Designing a minibinder for the ribonuclease P protein component from Bacteroidota

Target sequence: MRETLPKSEILRSKNTIDLLFKSGTALEEKPIKLLYLLFENTTGIEVGFTVPKKCFKKAHQRNLLRRRMKESFRKNKKHILPHLLSKNIQLKIFFIYTSSQTTDYKTIEHKIIVLLQRLIKVV

Starting binder sequence: QDFYYDPTEEEVEDFFSDIEFYNDDGEYVYGDPEASARFFGLDEEELESFMYKFYNFIMYLVFN

This is the structural model for those sequences.
């Protein structure tokens, strides 16, 4: 057998990507959108954060908002981790800032808390 | 495509270079094409096609 990757692994990876685009795995609490991927038979959480250049052209502005989202998630992830362990699932979460206006830390944290609460209800 | 953007290669590469990823332990993994591939569970051949689709999808979400 000369194949480097099993066909079933290739198909599952491709199906996961197609499901991301088709399943509507996005949640929104303006100015933040959350996309997620769910994996069974493992547990844990991984996150990514982005502030698109089209929203803010200066890197320090984008870094500030990413840091606010990251700190908000770091402080509040404890509310979802027991649920993931109980269900034996892993989440990969992607937070997207969707406004060209800055938002203070307290508002960002509130929105992320609500997003995590909504996520718990659907996973 | 269902939306407006026809991005340049540079725009797509810049987008993925500017993403910050973190694992379960909170350890920072600086955004780059390899980190993006690991995050999305893709091999190198799938990554380029996915990057254009994902970029367009994200820009659609940002502006709509």
């Amino acid at each position: 057998m000369r194949e480097t990757l099993p066909k079933s692994e290739i198909l599952r990876s491709k199906n996961t990507i197609d499901l991301l685009f088709k399943s509507g795995t996005a949640l929104e609490e303006k100015p933040i959108k959350l996309l997620y991927l769910l994996f069974e038979n493992t547990t844990g959480i991984e996150v990514g954060f982005t502030v698109p250049k089209k929203c803010f052209k200066k890197a320090h502005q984008r870094n500030l908002l990413r840091r606010r989202m990251k700190e908000s998630f770091r402080k509040n992830k404890k509310h979802i981790l027991p649920h993931l362990l109980s269900k034996n699932i892993q989440l990969k979460i992607f937070f997207i800032y969707t406004s060209s206006q800055t938002t203070d830390y307290k508002t960002i944290e509130h929105k992320i808390i609500v997003l995590l609460q909504r996520l718990i209800k659907v996973v | 495509q269902d939306f407006y953007y026809d991005p340049t290669e540079e725009e797509v590469e810049d987008f993925f270079s500017d993403i910050e990823f973190y694992n379960d332990d909170g350890e920072y993994v600086y955004g780059d094409p390899e980190a993006s591939a690991r995050f999305f569970g893709l091999d190198e051949e799938e990554l380029e096609s996915f990057m254009y689709k994902f970029y367009n999808f994200i820009m659609y979400l940002v502006f709509n």

Every structure here, and every gain, loss or tie in binding, is a computational estimate rather than a measurement.

What happens when the starting binder receives Y22I in its strand and K53R in helix 3?

Result: The design is predicted to bind better and becomes the reference, the best so far and the basis for further edits. I22 keeps the backbone pairing with target V47 and the packing on V47 and F49, but gives up tyrosine's contacts with K70. R53, like lysine, rests on target F21. Isoleucine's preference for strands may help, though neither edit is tested alone.

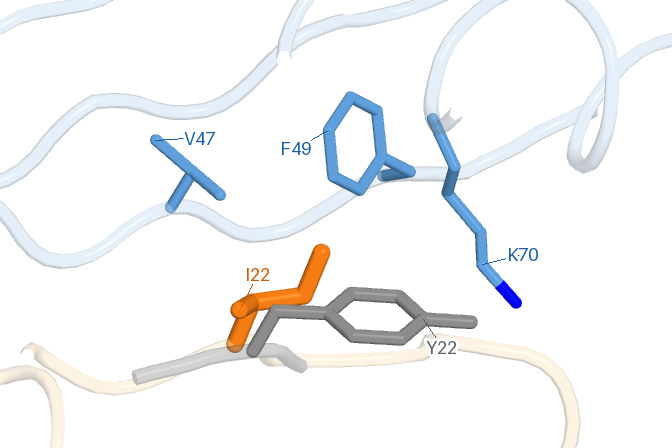
Y22I beside target V47, F49 and K70, with the old side chain gray, the new one orange and target residues blue. Only one of the repeated predictions is pictured each time, with dashes for its possible hydrogen bonds; a bond that most other predictions lack is treated as absent in the text.

How do F50L and F54Y, both in helix 3, affect the reference?

Result: They are predicted to weaken binding greatly. In the reference, F50 covers target I17 and L20, and F54 covers L20 and F94. The variant has no reliable pose, but a smaller side chain and an added hydroxyl may suit this oily patch poorly.

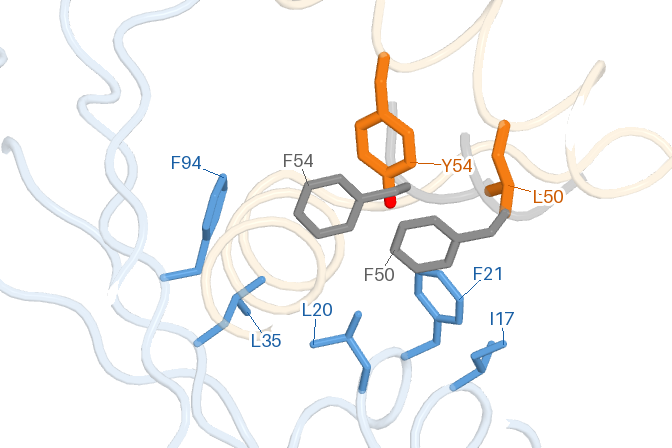
F50L and F54Y overlaid on the earlier pose, near target I17, L20, F21 and F94.

What about the loop edits I19V and D24E?

Result: This design ranks worse, and its placement is uncertain. I19 had packed on target F94, while D24 lay against G44 and hydrogen-bonded to the I45 backbone. Shortening one side chain and lengthening the other could disturb either contact.

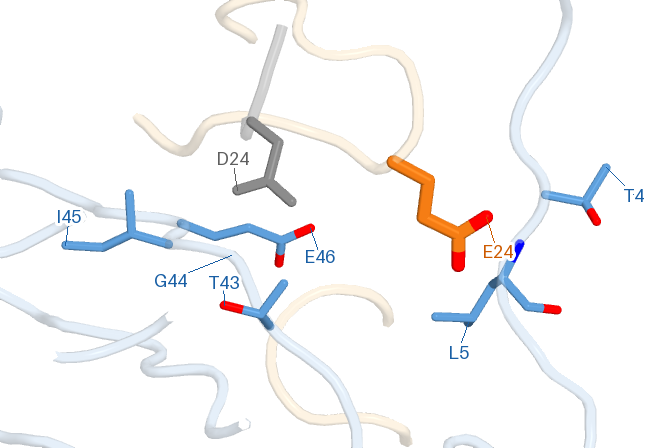
D24E overlaid on the earlier pose, near target G44, I45 and E46.

How does helix 2 take R38E with F39Y?

Result: The pair is predicted to impair binding. Binder R38 only grazes the target, whereas F39 sits against target E46, V47 and K92, with a backbone hydrogen bond to K92. A hydroxyl may fit badly there, but no dependable pose shows which edit matters.

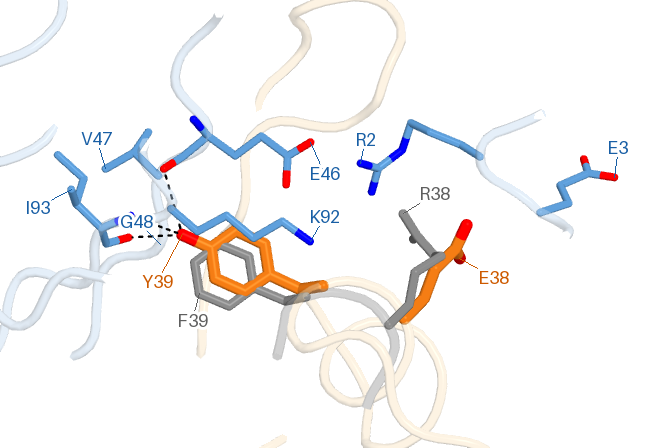
R38E and F39Y near target E46, V47 and K92.

What follows from Y28F in a loop, F40P in helix 2 and F54N in helix 3?

Result: The design ranks far worse, with no trustworthy pose. Y28 had leaned on target K70, and F40 made only light contact. Proline may disrupt the helix, and polar asparagine is a poor substitute for a ring against target L20 and F94.

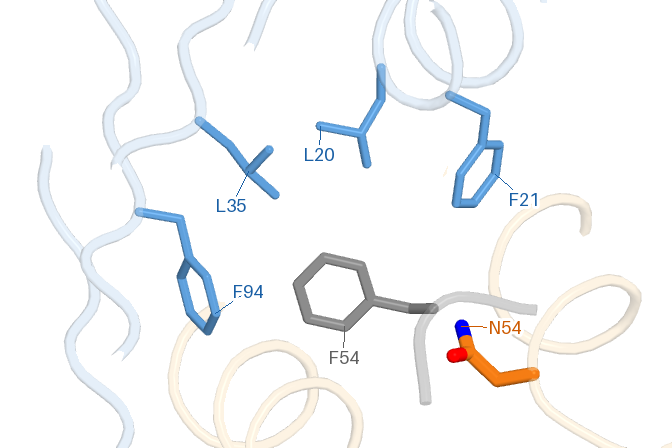
F54N overlaid on the earlier pose, near target L20 and F94.

How does I22K in the strand fare with the loop edits L42Q and N64W?

Result: Much worse binding is predicted, and the pose is unresolved. I22 had packed on target V47 and F49, L42 had touched I17, and N64 had just brushed K33. Making both hydrophobic positions polar may be the cost, especially with a lysine near target K70.

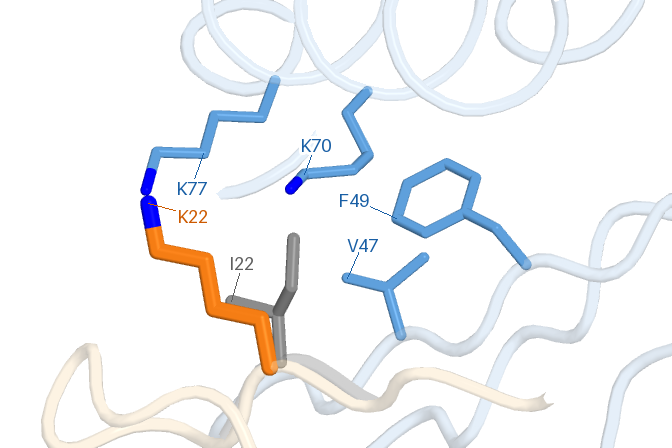
I22K near target V47, F49, K70 and K77.

What if loop edit Y28E joins F54S and L61M in helix 3?

Result: The design is predicted to bind worse. Its new contacts cannot be placed reliably. Serine is too small to cover target L20 and F94 as F54 did, a plausible cause, though Y28's packing on K70 and L61's on K33 and L35 are also at stake.

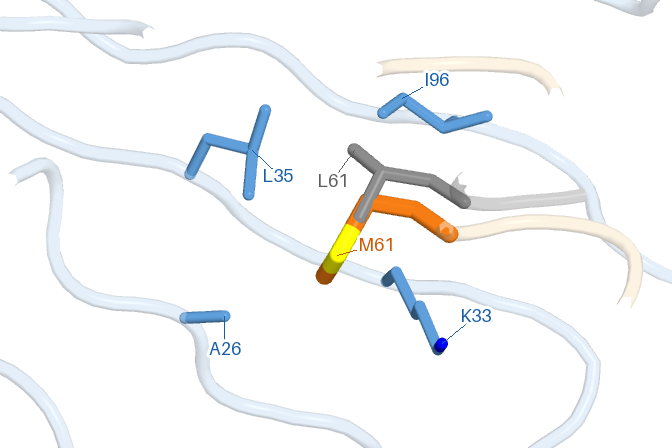
L61M near target A26, K33, L35 and I96.

What do E11K in helix 1 and D24P in a loop do?

Result: They are predicted to weaken binding, and leave the pose in doubt. Binder E11 had no lasting target contact. Proline cannot reproduce D24's hydrogen bond to the target I45 backbone, and the added positive charge may also be unwelcome on a target rich in lysine and arginine.

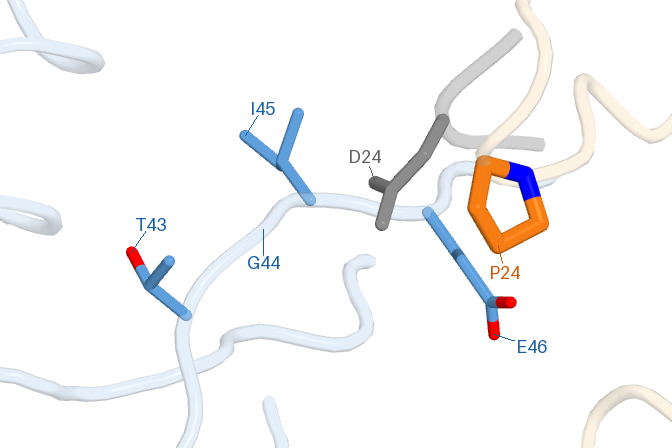
D24P near target G44, I45 and E46.

How does the binder respond to E20D in the strand, G41N in a loop and F63D in helix 3?

Result: The edits are predicted to strengthen binding, and this design becomes the reference. D20 preserves the backbone pairing with target F49 and the salt bridges to R66 and K70. N41 hydrogen-bonds to target K92, where glycine's backbone had bonded to S13. D63 replaces packing on target K54 with a salt bridge, and binder V62 now packs on that lysine. The new polar pairings may contribute, but the credit cannot be divided.

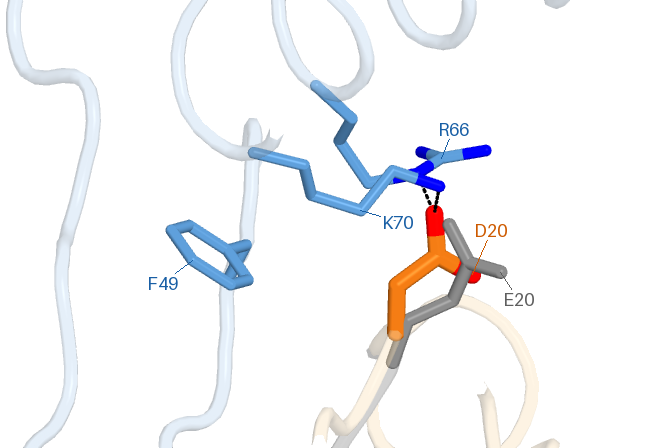
E20D beside target F49, R66 and K70.

What happens when the loop edits D24E and Y28E are combined?

Result: The design ranks better and is the new reference. E28 forms salt bridges with target K70 and R74, where tyrosine offered packing and a hydrogen bond. E24 trades bonds to the target I45 backbone for one to Q90, and lies against E46 despite their like charges. Both edits appeared earlier in designs that ranked worse, so their companions or the changed background evidently matter.

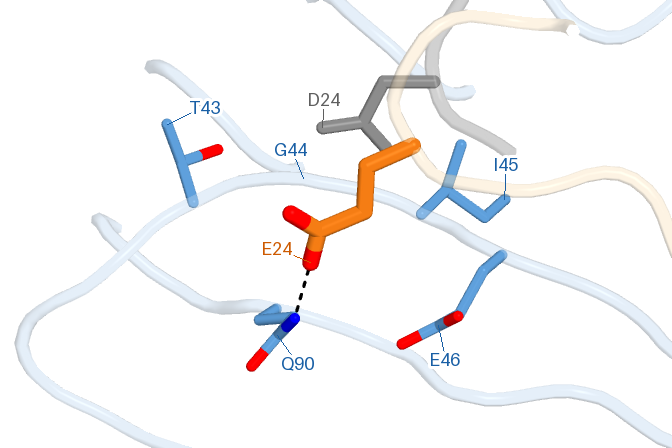
D24E near target I45, E46 and Q90.

What is the effect of F15M in helix 1 with I22W in the strand?

Result: Binding is predicted to weaken sharply. M15 loses a faint contact with target T50. W22 keeps isoleucine's contacts and reaches target F73 too, but binder E28 loses its bridge to R74, and L61 leaves target L35. The bulky ring may shift the binder at the expense of other contacts.

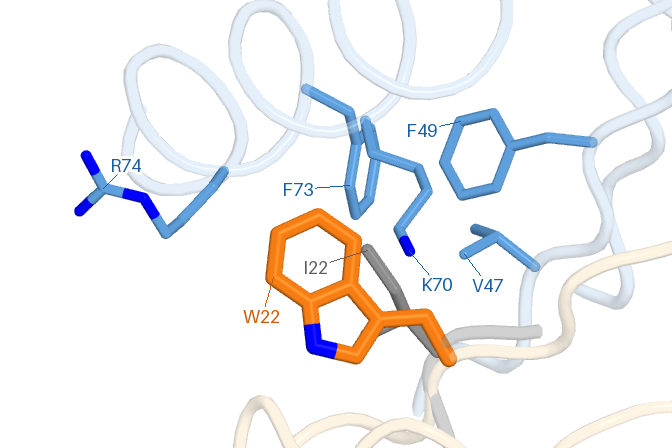
I22W beside target V47, F49, K70, F73 and R74.

How do F21G in the strand and E28I in a loop compare with the reference?

Result: The design ranks much worse and has no settled pose. Glycine removes the ring that lay on target G48 and may loosen the strand. Isoleucine cannot form E28's salt bridges with target K70 and R74.

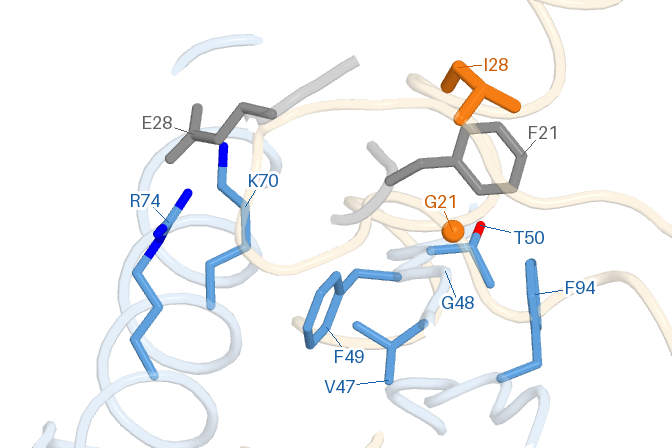
F21G and E28I overlaid on the earlier pose, near target G48, K70 and R74.

What about F21Y in the strand, D43E in a loop and A46 introduced by E46A in helix 3?

Result: These edits are predicted to impair binding severely, and the pose is unreliable. Binder D43 and E46 had only skimmed target S13. Suspicion therefore falls on F21Y, whose hydroxyl may not fit near target G48, although effects on the binder's fold remain possible.

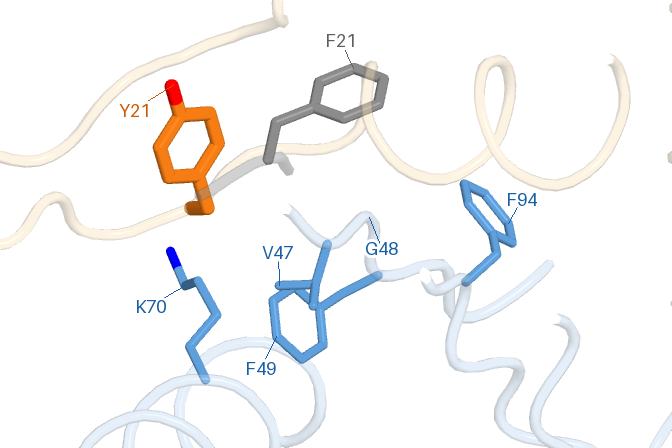
F21Y overlaid on the earlier pose, near target G48 and F94.

What comes of loop edit Y5A with F54R and F57Y in helix 3?

Result: The design is predicted to bind far worse. A5 drops a marginal contact with target K54. R54 leaves target L20 and F94 for F21, while Y57 keeps its packing and adds hydrogen bonds to the target F21 and K22 backbone. Binder I22 also stops packing on target V47. The new bonds apparently cannot offset the lost hydrophobic contacts.

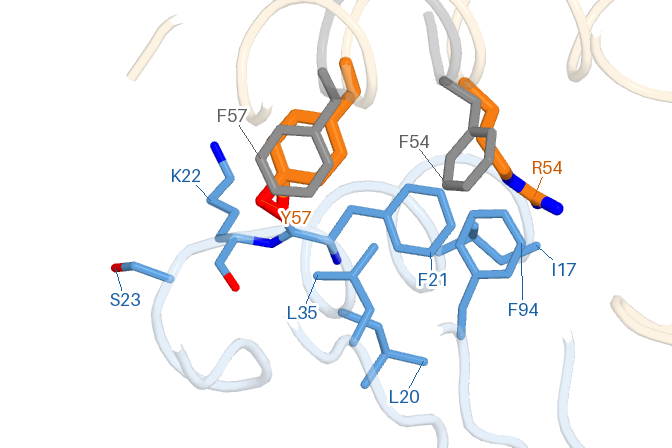
F54R and F57Y near target L20, F21, K22, L35 and F94.

How does F15Y in helix 1 combine with E28K in a loop?

Result: The design ranks far worse. Y15 gains packing and a hydrogen bond at target T50, but K28 gives up the salt bridges to K70 and R74 and puts a positive charge beside K70. That reversal is the likelier cause.

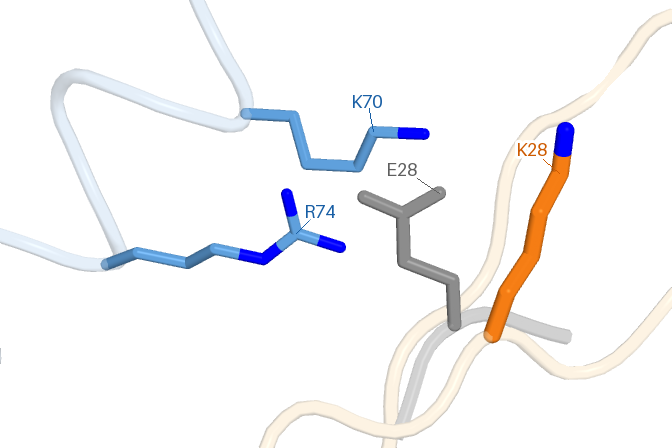
E28K near target K70 and R74.

What do F39E in helix 2 and F54Y in helix 3 bring?

Result: They are predicted to weaken binding markedly. E39 loses phenylalanine's whole hold on target E46, V47 and K92. Y54 still packs on target L20 and F94 and adds F21, so position 39 looks more responsible, perhaps because a carboxylate is repelled by target E46.

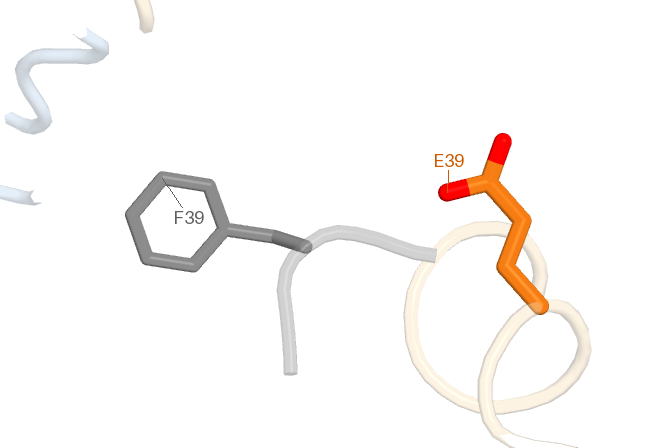
F39E with the old binder overlaid on the new pose, and no target residue near enough to draw.

What happens with S36V in helix 2 and F57L in helix 3?

Result: The edits are predicted to improve binding, and both pass into the reference. Position 36 makes no stable target contact before or after, and L57 packs on target F21 and L35 as phenylalanine did. Elsewhere, binder I19 replaces binder F21 against target G48, and D20 gains packing on F49. These contacts do not clearly explain the gain.

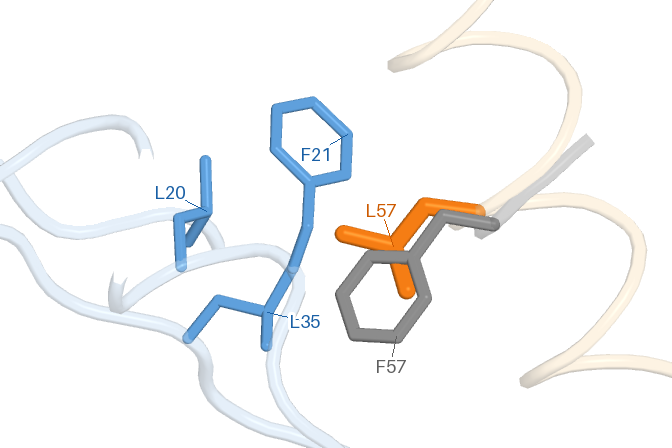
F57L beside target L20, F21 and L35.

How does the reference take D18W in helix 1 and F21V in the strand?

Result: Far worse binding is predicted. W18 packs on target A59 and R62 but forfeits aspartate's salt bridges with R62 and R66. V21 loses the ring's packing on target F94 and only grazes V47 and G48. Either loss could be costly.

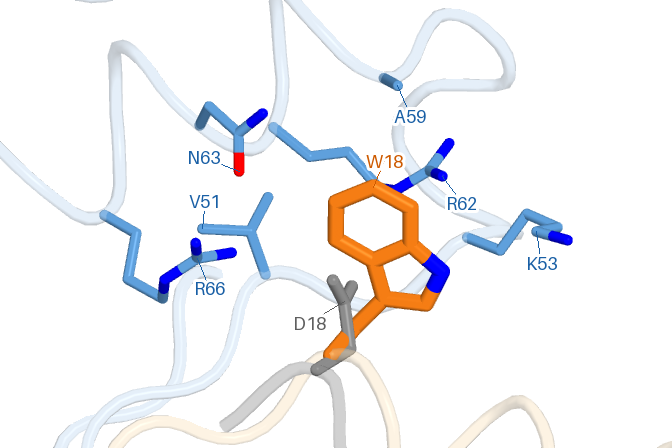
D18W near target A59, R62 and R66.

What is the outcome of D14N in helix 1 with N41G in a loop?

Result: Predicted binding is about unchanged, and the reference stands. N14 loses the salt bridge to target K53, and G41 loses hydrogen bonds to S13 and K92. Binder E28 regains its bridge to target R74, so the lost contacts may be dispensable or compensated.

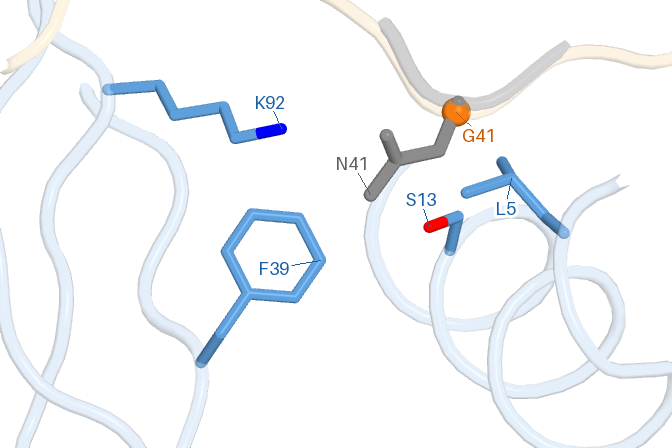
N41G near target L5, S13, F39 and K92.

The best design overall is the one that introduced S36V and F57L, and it also carries Y22I, K53R, E20D, G41N, F63D, D24E and Y28E. It ranks far better than the start, and its interface is predicted with confidence.

Final sequence: QDFYYDPTEEEVEDFFSDIDFINEDGEEVYGDPEAVARFFNLDEEELESFMYRFYNLIMYLVDN

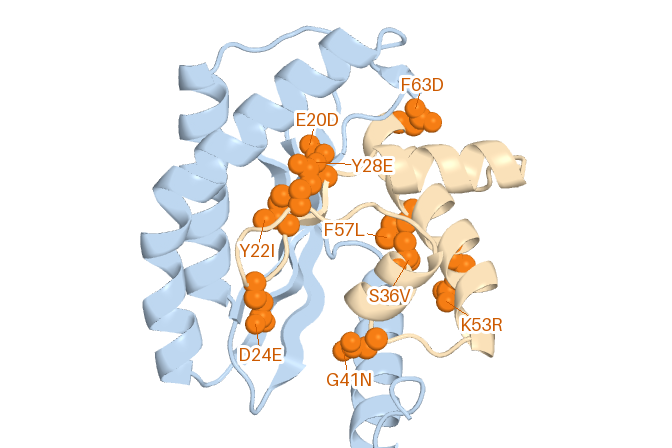
The final complex, with the target pale blue, the binder pale orange and side chains changed from the start as orange spheres.

The predictions favor a binder strand whose positions 20 and 22 pair with the backbone of target F49 and V47, with a compact hydrophobic residue such as isoleucine at 22. They favor phenylalanine at binder 21, 39, 50 and 54, against a surface that includes target I17, L20, V47 and F94. Leucine is enough at binder 57, beside target F21 and L35.

Around this core, they favor acidic binder residues facing the target's positive charges: 18 at R62 and R66, 20 at R66 and K70, 28 at K70, and 63 at K54. Binder positions 14 and 41 appear more forgiving.

Because edits always came in groups, the warnings are inferences. The predictions argue against polar replacements for those phenylalanines, even tyrosine, and against shrinking position 21, lysine or tryptophan at 22, proline at 24 or 40, and removing the negative charge at 18 or 28.